# An antibody interface with a CPCC family cysteine-rich protein

The target was a CPCC family cysteine-rich protein from Pseudomonadota, possibly a single domain of it. Its site combined a helix, strands and loops, mixing charged and hydrophobic side chains.

Target sequence: MTAIDLNPTLMPCPCCGRRTITELGSYEICPVCRWEDDPVQSEDPDFSGGANELSLHLARIRWGSNSPGEA

Starting antibody Fv: VH: QVQLVQSGAEVKKPGASVKVSCKAFGYTFTHYDIHWVRQAPGQGLEWVGWINPSDGLTNYAQKFQGRVTMTRDTSISTAYMELSRLRSDDTAVYYCARERGVNIRIDIWGQGTMVTVSS VL: DIQMTQSPSSVSASVGDRVTIACRASESIYSLLNWYQQRPGKAPQLLIYAASNLESGVPSRFSGSGSGTDFTLTINSLQPEDFATYYCQQHVGLTFTFGGGTKLEIK

A model of the two together, with the target as the first chain:
Amino acid sequence: MTAIDLNPTLMPCPCCGRRTITELGSYEICPVCRWEDDPVQSEDPDFSGGANELSLHLARIRWGSNSPGEA
Amino acid sequence: QVQLVQSGAEVKKPGASVKVSCKAFGYTFTHYDIHWVRQAPGQGLEWVGWINPSDGLTNYAQKFQGRVTMTRDTSISTAYMELSRLRSDDTAVYYCARERGVNIRIDIWGQGTMVTVSS
Amino acid sequence: DIQMTQSPSSVSASVGDRVTIACRASESIYSLLNWYQQRPGKAPQLLIYAASNLESGVPSRFSGSGSGTDFTLTINSLQPEDFATYYCQQHVGLTFTFGGGTKLEIK
């Protein structure tokens, strides 16, 4: 595994926060947490049943990312 | 067509190690996490851990910390679970199963690998 | 770790009956709960994901409900092929904990 934080042009994944997304809102799958970057679910963190069965809020809880204030 | 195929049954003595393989067919191996779950004879299911095949990140149940190592070889779409310092209560069927990360849908299970630990 | 307690541990019922199986988590798991069926000698199969969503191909007589700590799997109009053991399982915080199982025996 190479250091993926060497290039600041990658965007943080909405679920896990790792810089793995090349273009936000493009349905790219984060290789770390498997979140598919659905712009509807990013805009509405409580929306379930988009590209991901879980809402962004629940996906963060499953992953254990402590981001309650960001929603 | 989507399936996980595991290596064959193993018989081991206490103190030995076992390495079980799980080969993926019909899907992009690095897009799904692989869980390992075991079941002792007549007992329930017990989670051992998971591995993310894309980066090799693992998470193990506390009970297995220090005795289990999960690895993968993406060139042959294969995940591995190695359990060391075996004891008789490690006798179980070991399953691999895939999950698409945050979808929590564990939809495909391997056929299971019986590991018998006996003196 | 979050403990998952299933009840009953076994139940005997007749074809056509309605059967209810309970699962309780030691702390809130929101809706992050799956149900699995395991027939004798076979690998488990997913029935219900995220508490209430029916997996594709699973008969509609199966349903799941609950959130927080208390969850229920219901089988309406029990069929002979439903003889199996049923497990709940949670997914909070990258942990993965099963209940102890409920063995369903058909009279």

Every structure and binding outcome here came from computation rather than measurement. HC and LC mark the antibody's heavy and light chains, each numbered sequentially, and residues without either label belong to the target. Each variant was compared with its parent, the best design up to that point.

## CDR-L3 and the heavy-chain loops around Trp63

In the presence of LC p.Leu94Trp, predicted binding appeared unaffected. In CDR-L3, leucine had rested against Trp63 and shared a backbone hydrogen bond with Arg62. Tryptophan lay against Asn66 instead, perhaps offsetting the lost contacts. The parent was kept.

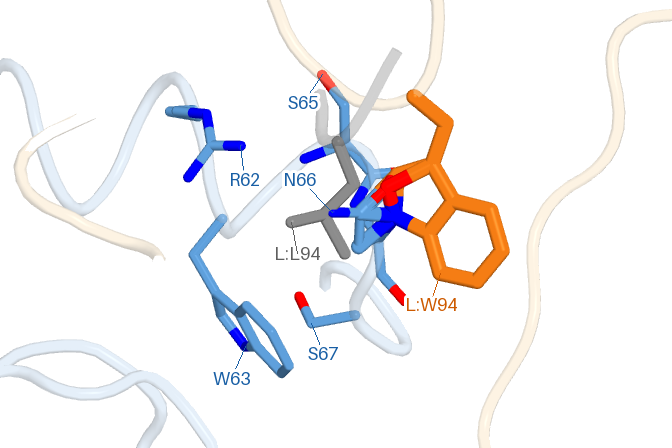
LC p.Leu94Trp near Arg62, Trp63 and Asn66, with the old side chain gray, the new one orange and target residues blue. The close-ups each come from a single predicted structure, whose polar contacts are dashed; some don't hold up in repeat predictions, and the text doesn't count them.

Set against the parent, HC p.Asn52Val with LC p.His91Gly was predicted to bind better. Valine gave up CDR-H2 hydrogen bonds to Arg34 and the backbone of Pro31 and Val32, while LC position 91 only grazed Arg62 before and after. However, HC Val102 gained packing against Cys15 and Trp63 and a backbone bond to Cys33, suggesting that CDR-H3 settled more closely. Both substitutions were carried forward, their separate contributions unknown.

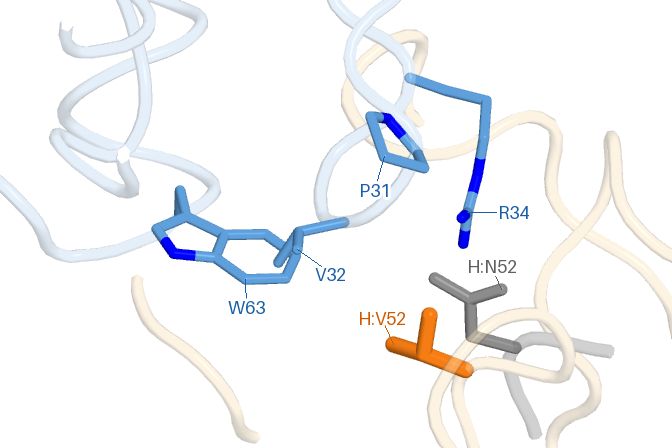
HC p.Asn52Val beside Pro31, Val32, Arg34 and Trp63.

Here HC p.Asp33Ile, HC p.Ile104Ser and LC p.Leu94Ser together lowered predicted binding. HC position 33 traded its Arg34 salt bridge for contact with Trp63, and HC position 104 shifted from Leu54 to Arg62. LC Ser94 offered hydrogen bonds to the target backbone in place of packing against Trp63. Losing a charge pair and hydrophobic bulk plausibly outweighed these gains.

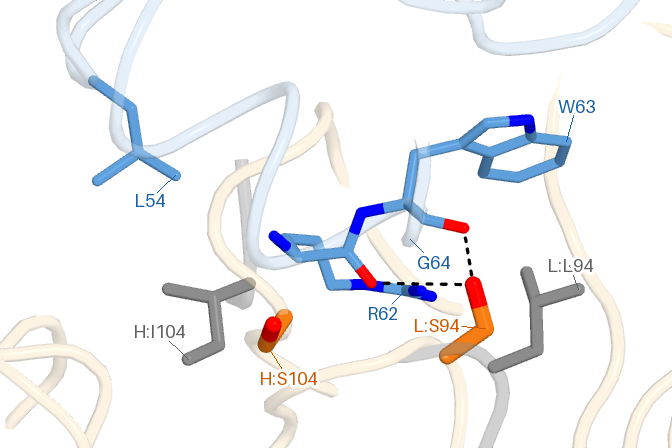
LC p.Leu94Ser and HC p.Ile104Ser with Leu54, Arg62 and Trp63.

For the HC p.Asp55Leu variant, modelled binding probably improved. This CDR-H2 aspartate had formed a salt bridge with Arg18, whereas leucine nestled against Ile4 and Val32. Covering that hydrophobic patch may have been worth more than an ion pair competing with water, although HC Arg100 also gained a salt bridge to Glu36. This variant became the parent.

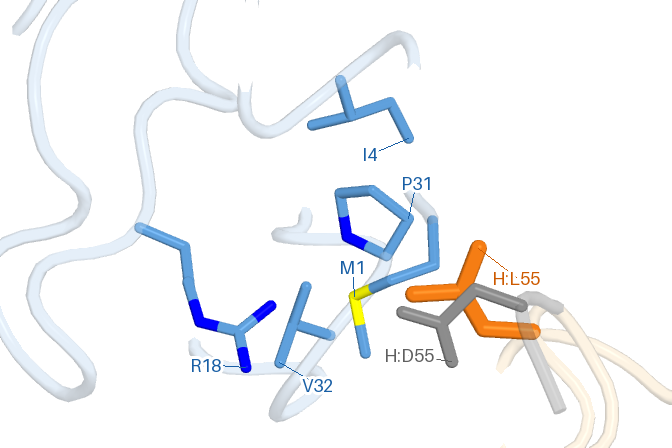
HC p.Asp55Leu among Ile4, Arg18, Pro31 and Val32.

In terms of predicted binding, LC p.Leu94Ala presumably made the antibody inferior to the parent. Alanine preserved the backbone bond to Arg62 but no longer reached Trp63. Since tryptophan had been tolerated, the position seemed to need enough side chain to meet the target surface.

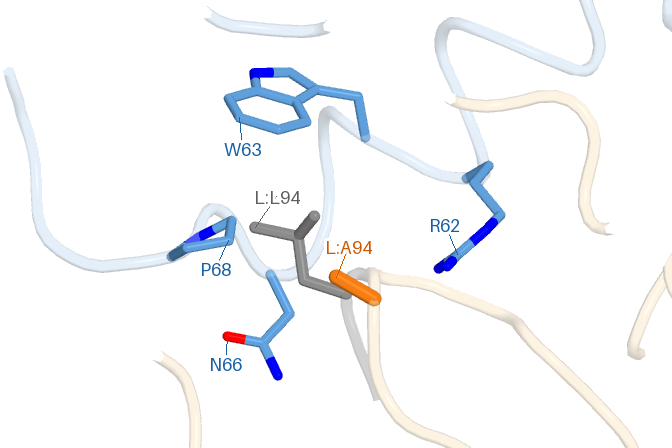
LC p.Leu94Ala with Arg62, Trp63 and Asn66.

## The loops facing Leu54, Leu58 and Arg34

With HC p.Asn103Tyr and LC p.Ser31Phe present, computed binding appeared greatly diminished. The CDR-H3 asparagine had only brushed Glu53 and Leu54, and the CDR-L1 serine had skimmed Leu58. The aromatic rings may have been too bulky, but the complex could not be modelled reliably, so contacts offered no explanation.

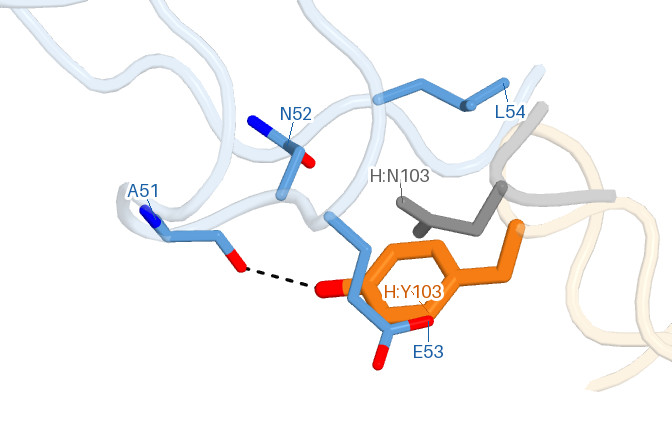
HC p.Asn103Tyr with target Asn52, Glu53 and Leu54.

Compared with the parent, HC p.Tyr32Asp plus HC p.Asp33Val was predicted to bind worse. In CDR-H1, HC Asp32 lacked even the tyrosine's faint contact with Arg34, and HC Val33 leaned on Trp63 instead of pairing with that arginine. HC His31 gained contacts to Arg34, but moving the negative charge one position along apparently could not replace the salt bridge.

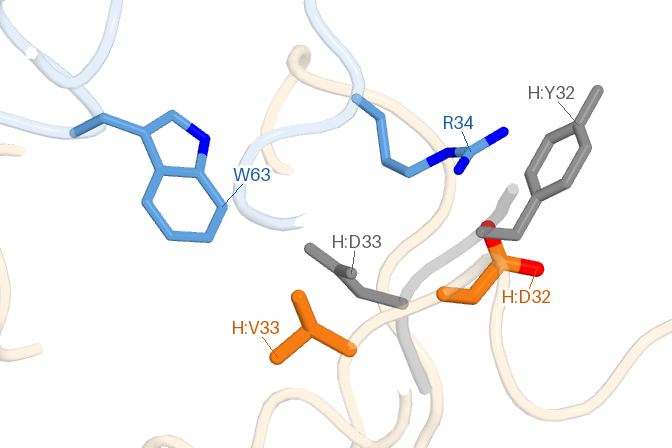
HC p.Tyr32Asp and HC p.Asp33Val near Arg34 and Trp63.

## The surroundings of Arg62 and Glu53

Here HC p.Ser54Asp, LC p.Leu94Arg and LC p.Phe96Glu raised predicted binding. LC Glu96 formed a salt bridge with Arg62, which phenylalanine had merely lain against. LC Arg94 kept the backbone bond and Trp63 contact and also ran alongside Arg62, a meeting of like charges that the new glutamate may have eased. HC Asp54 lost serine's hydrogen bond to the Pro31 backbone. The new charge pair was a plausible contributor, but no substitution was tested alone. All three entered the parent.

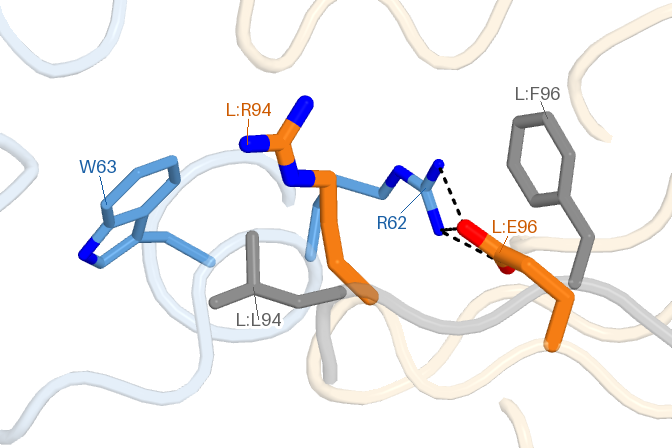
LC p.Leu94Arg and LC p.Phe96Glu beside Arg62 and Trp63.

For the LC p.Gly91Leu variant, computed binding probably deteriorated. Glycine's backbone hydrogen bond to Arg62 gave way to side-chain packing, and LC Arg94 lost its own backbone bond to that residue. The added bulk seemingly disturbed the fit of CDR-L3 around the target arginine.

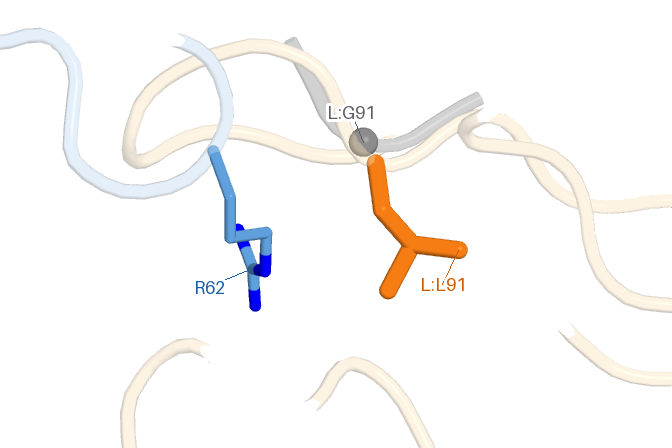
LC p.Gly91Leu next to Arg62.

In terms of modelled binding, HC p.Asn103His with LC p.Gly91Ser presumably left the antibody inferior to the parent. Unlike the lightly engaged asparagine, histidine bonded to the Arg34 backbone and pressed against Arg34 and target Asn52. Serine kept the backbone bond to Arg62 and added packing. However, HC Arg105 lost its salt bridge to Glu53, which may have cost more than the new contacts supplied.

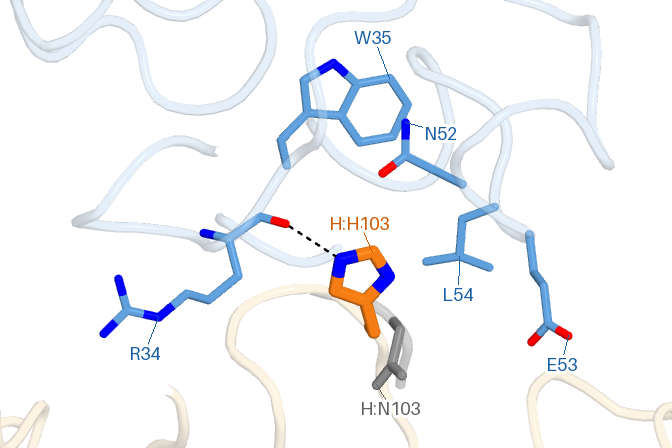
HC p.Asn103His among target Arg34, Asn52, Glu53 and Leu54.

In the presence of HC p.Arg105Asn and LC p.Leu32Asp, predicted binding appeared sharply diminished. The arginine had paired with Glu53, and the leucine had covered Ile61 and Arg62. No trustworthy arrangement of the new complex emerged, so any penalty from removing the salt bridge or placing a charge beside Ile61 remained an inference.

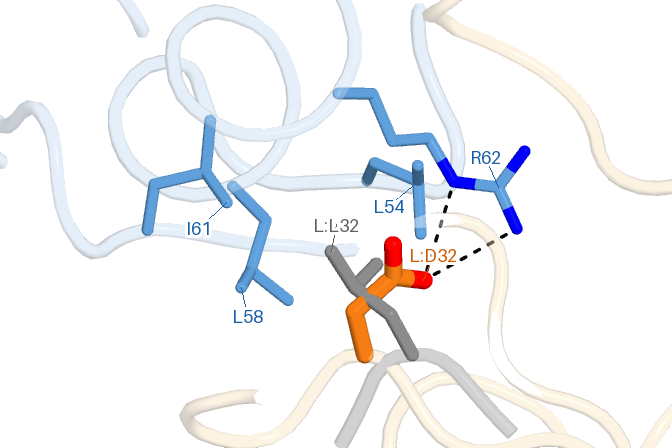
LC p.Leu32Asp with Leu54, Leu58, Ile61 and Arg62.

## Backbone contacts at the strand and helix

Relative to the parent, HC p.His31Tyr gave equivalent predicted binding. Both residues hydrogen-bonded to Arg34 through the CDR-H1 backbone, which probably explained why exchanging the ring mattered little. Histidine was retained.

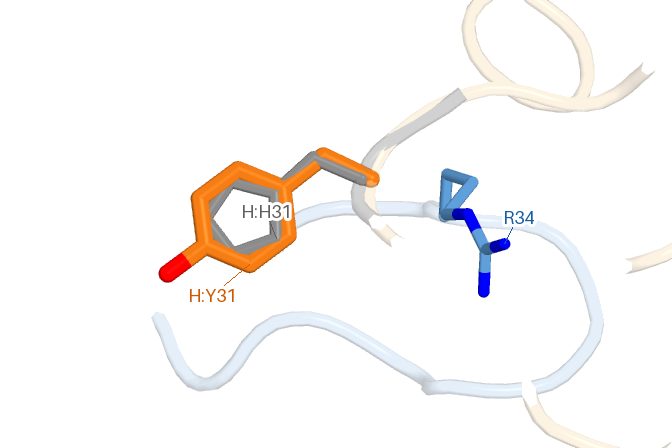
HC p.His31Tyr beside Arg34.

Here HC p.Leu55Trp, HC p.Gly101Phe and LC p.Gly93Leu greatly lowered computed binding. Tryptophan engaged Pro31 and Val32 but abandoned Ile4, while LC Leu93 kept the backbone bonds to Ile61 and Arg62. Phenylalanine found no stable partner where glycine had skirted Cys33 and Arg34, and neighbouring HC Val102 lost Cys15, Cys33 and Ala59 while gaining Arg34 and Trp35. This suggested a displaced CDR-H3, though no single substitution could be blamed.

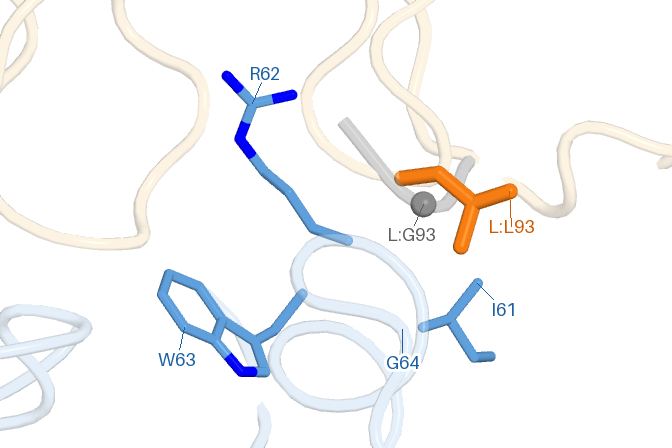
LC p.Gly93Leu along Ile61, Arg62, Trp63 and Gly64.

For the variant combining LC p.Gly93Ala and LC p.Arg94Pro, modelled binding probably weakened. Alanine gained contact with Trp63 but lost the backbone bond to Ile61. Proline kept none of the arginine's contacts with Arg62 and Trp63. Its ring restricts the backbone and leaves no amide hydrogen to donate, which likely suited this loop poorly.

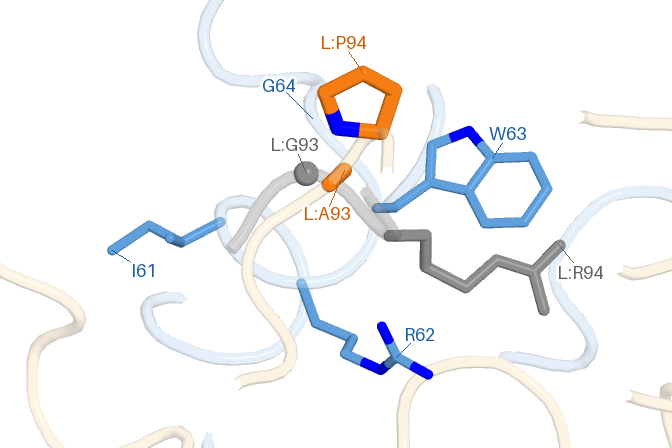
LC p.Gly93Ala and LC p.Arg94Pro near Ile61, Arg62 and Trp63.

## The CDR-H3 arginines and their neighbours

In terms of predicted binding, HC p.Arg100Glu with HC p.Arg105Gly presumably made the antibody far inferior to the parent. HC Arg100 had rested against Arg34 and HC Arg105 had paired with Glu53, but neither replacement held a lasting contact. HC Val102 also lost Cys15, Arg62 and Trp63, suggesting that the disruption spread through the loop.

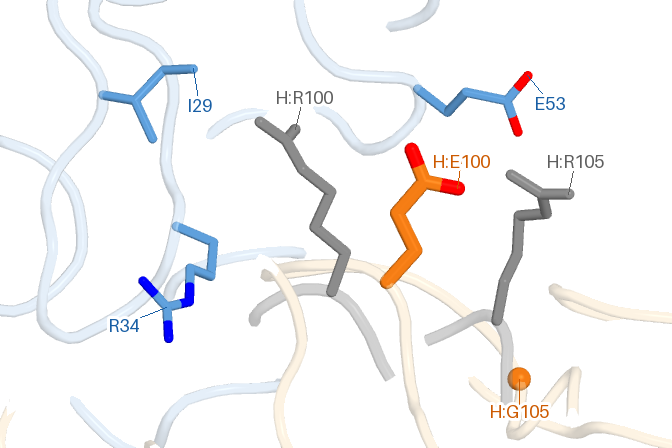
HC p.Arg100Glu and HC p.Arg105Gly with Ile29, Arg34 and Glu53.

With HC p.Asp33Gln, HC p.Arg100His and LC p.Ala50Glu present, computed binding appeared diminished. Neutral glutamine gave up the Arg34 salt bridge, and histidine lost the packing against that same residue. In CDR-L2, glutamate met Leu54 more fully than alanine had, apparently without making up for those losses.

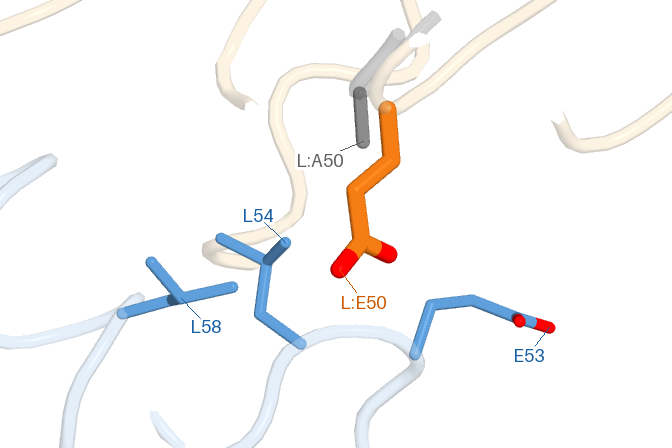
LC p.Ala50Glu near Glu53, Leu54 and Leu58.

## The whole interface

The best design carried HC p.Asn52Val, p.Ser54Asp and p.Asp55Leu, with LC p.His91Gly, p.Leu94Arg and p.Phe96Glu. It was predicted to bind far better than the start, through a confidently modelled interface.

Final antibody Fv: VH: QVQLVQSGAEVKKPGASVKVSCKAFGYTFTHYDIHWVRQAPGQGLEWVGWIVPDLGLTNYAQKFQGRVTMTRDTSISTAYMELSRLRSDDTAVYYCARERGVNIRIDIWGQGTMVTVSS VL: DIQMTQSPSSVSASVGDRVTIACRASESIYSLLNWYQQRPGKAPQLLIYAASNLESGVPSRFSGSGSGTDFTLTINSLQPEDFATYYCQQGVGRTETFGGGTKLEIK

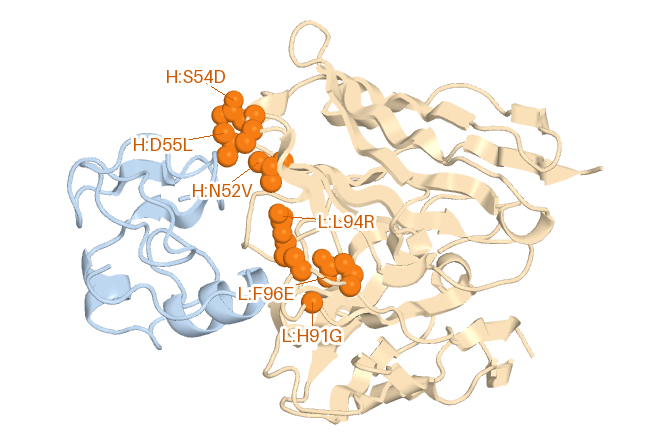
The final complex, with the target pale blue, the antibody pale orange and side chains differing from the start as orange spheres.

The predictions favored complementary charges: acidic HC Asp33 for Arg34, acidic HC Glu99 and LC Glu96 for Arg62, and basic HC Arg105 for Glu53. Around these, they favored hydrophobic cover, with HC Leu55 on Ile4 and Val32, HC Val102 on Cys15, Ala59 and Trp63, HC Ile104 on Leu54, and LC Tyr30 and LC Leu32 along the helix. CDR-L3 fared best with glycine at LC position 91, its backbone bonds to the helix intact, and a long side chain at LC position 94.

The predictions argued against leucine at LC position 91 and alanine at LC position 94, each tested alone. On the less direct evidence of combined substitutions, they also disfavored breaking the Arg34 or Glu53 salt bridges, adding aromatic bulk beside HC Val102, and placing proline at LC position 94.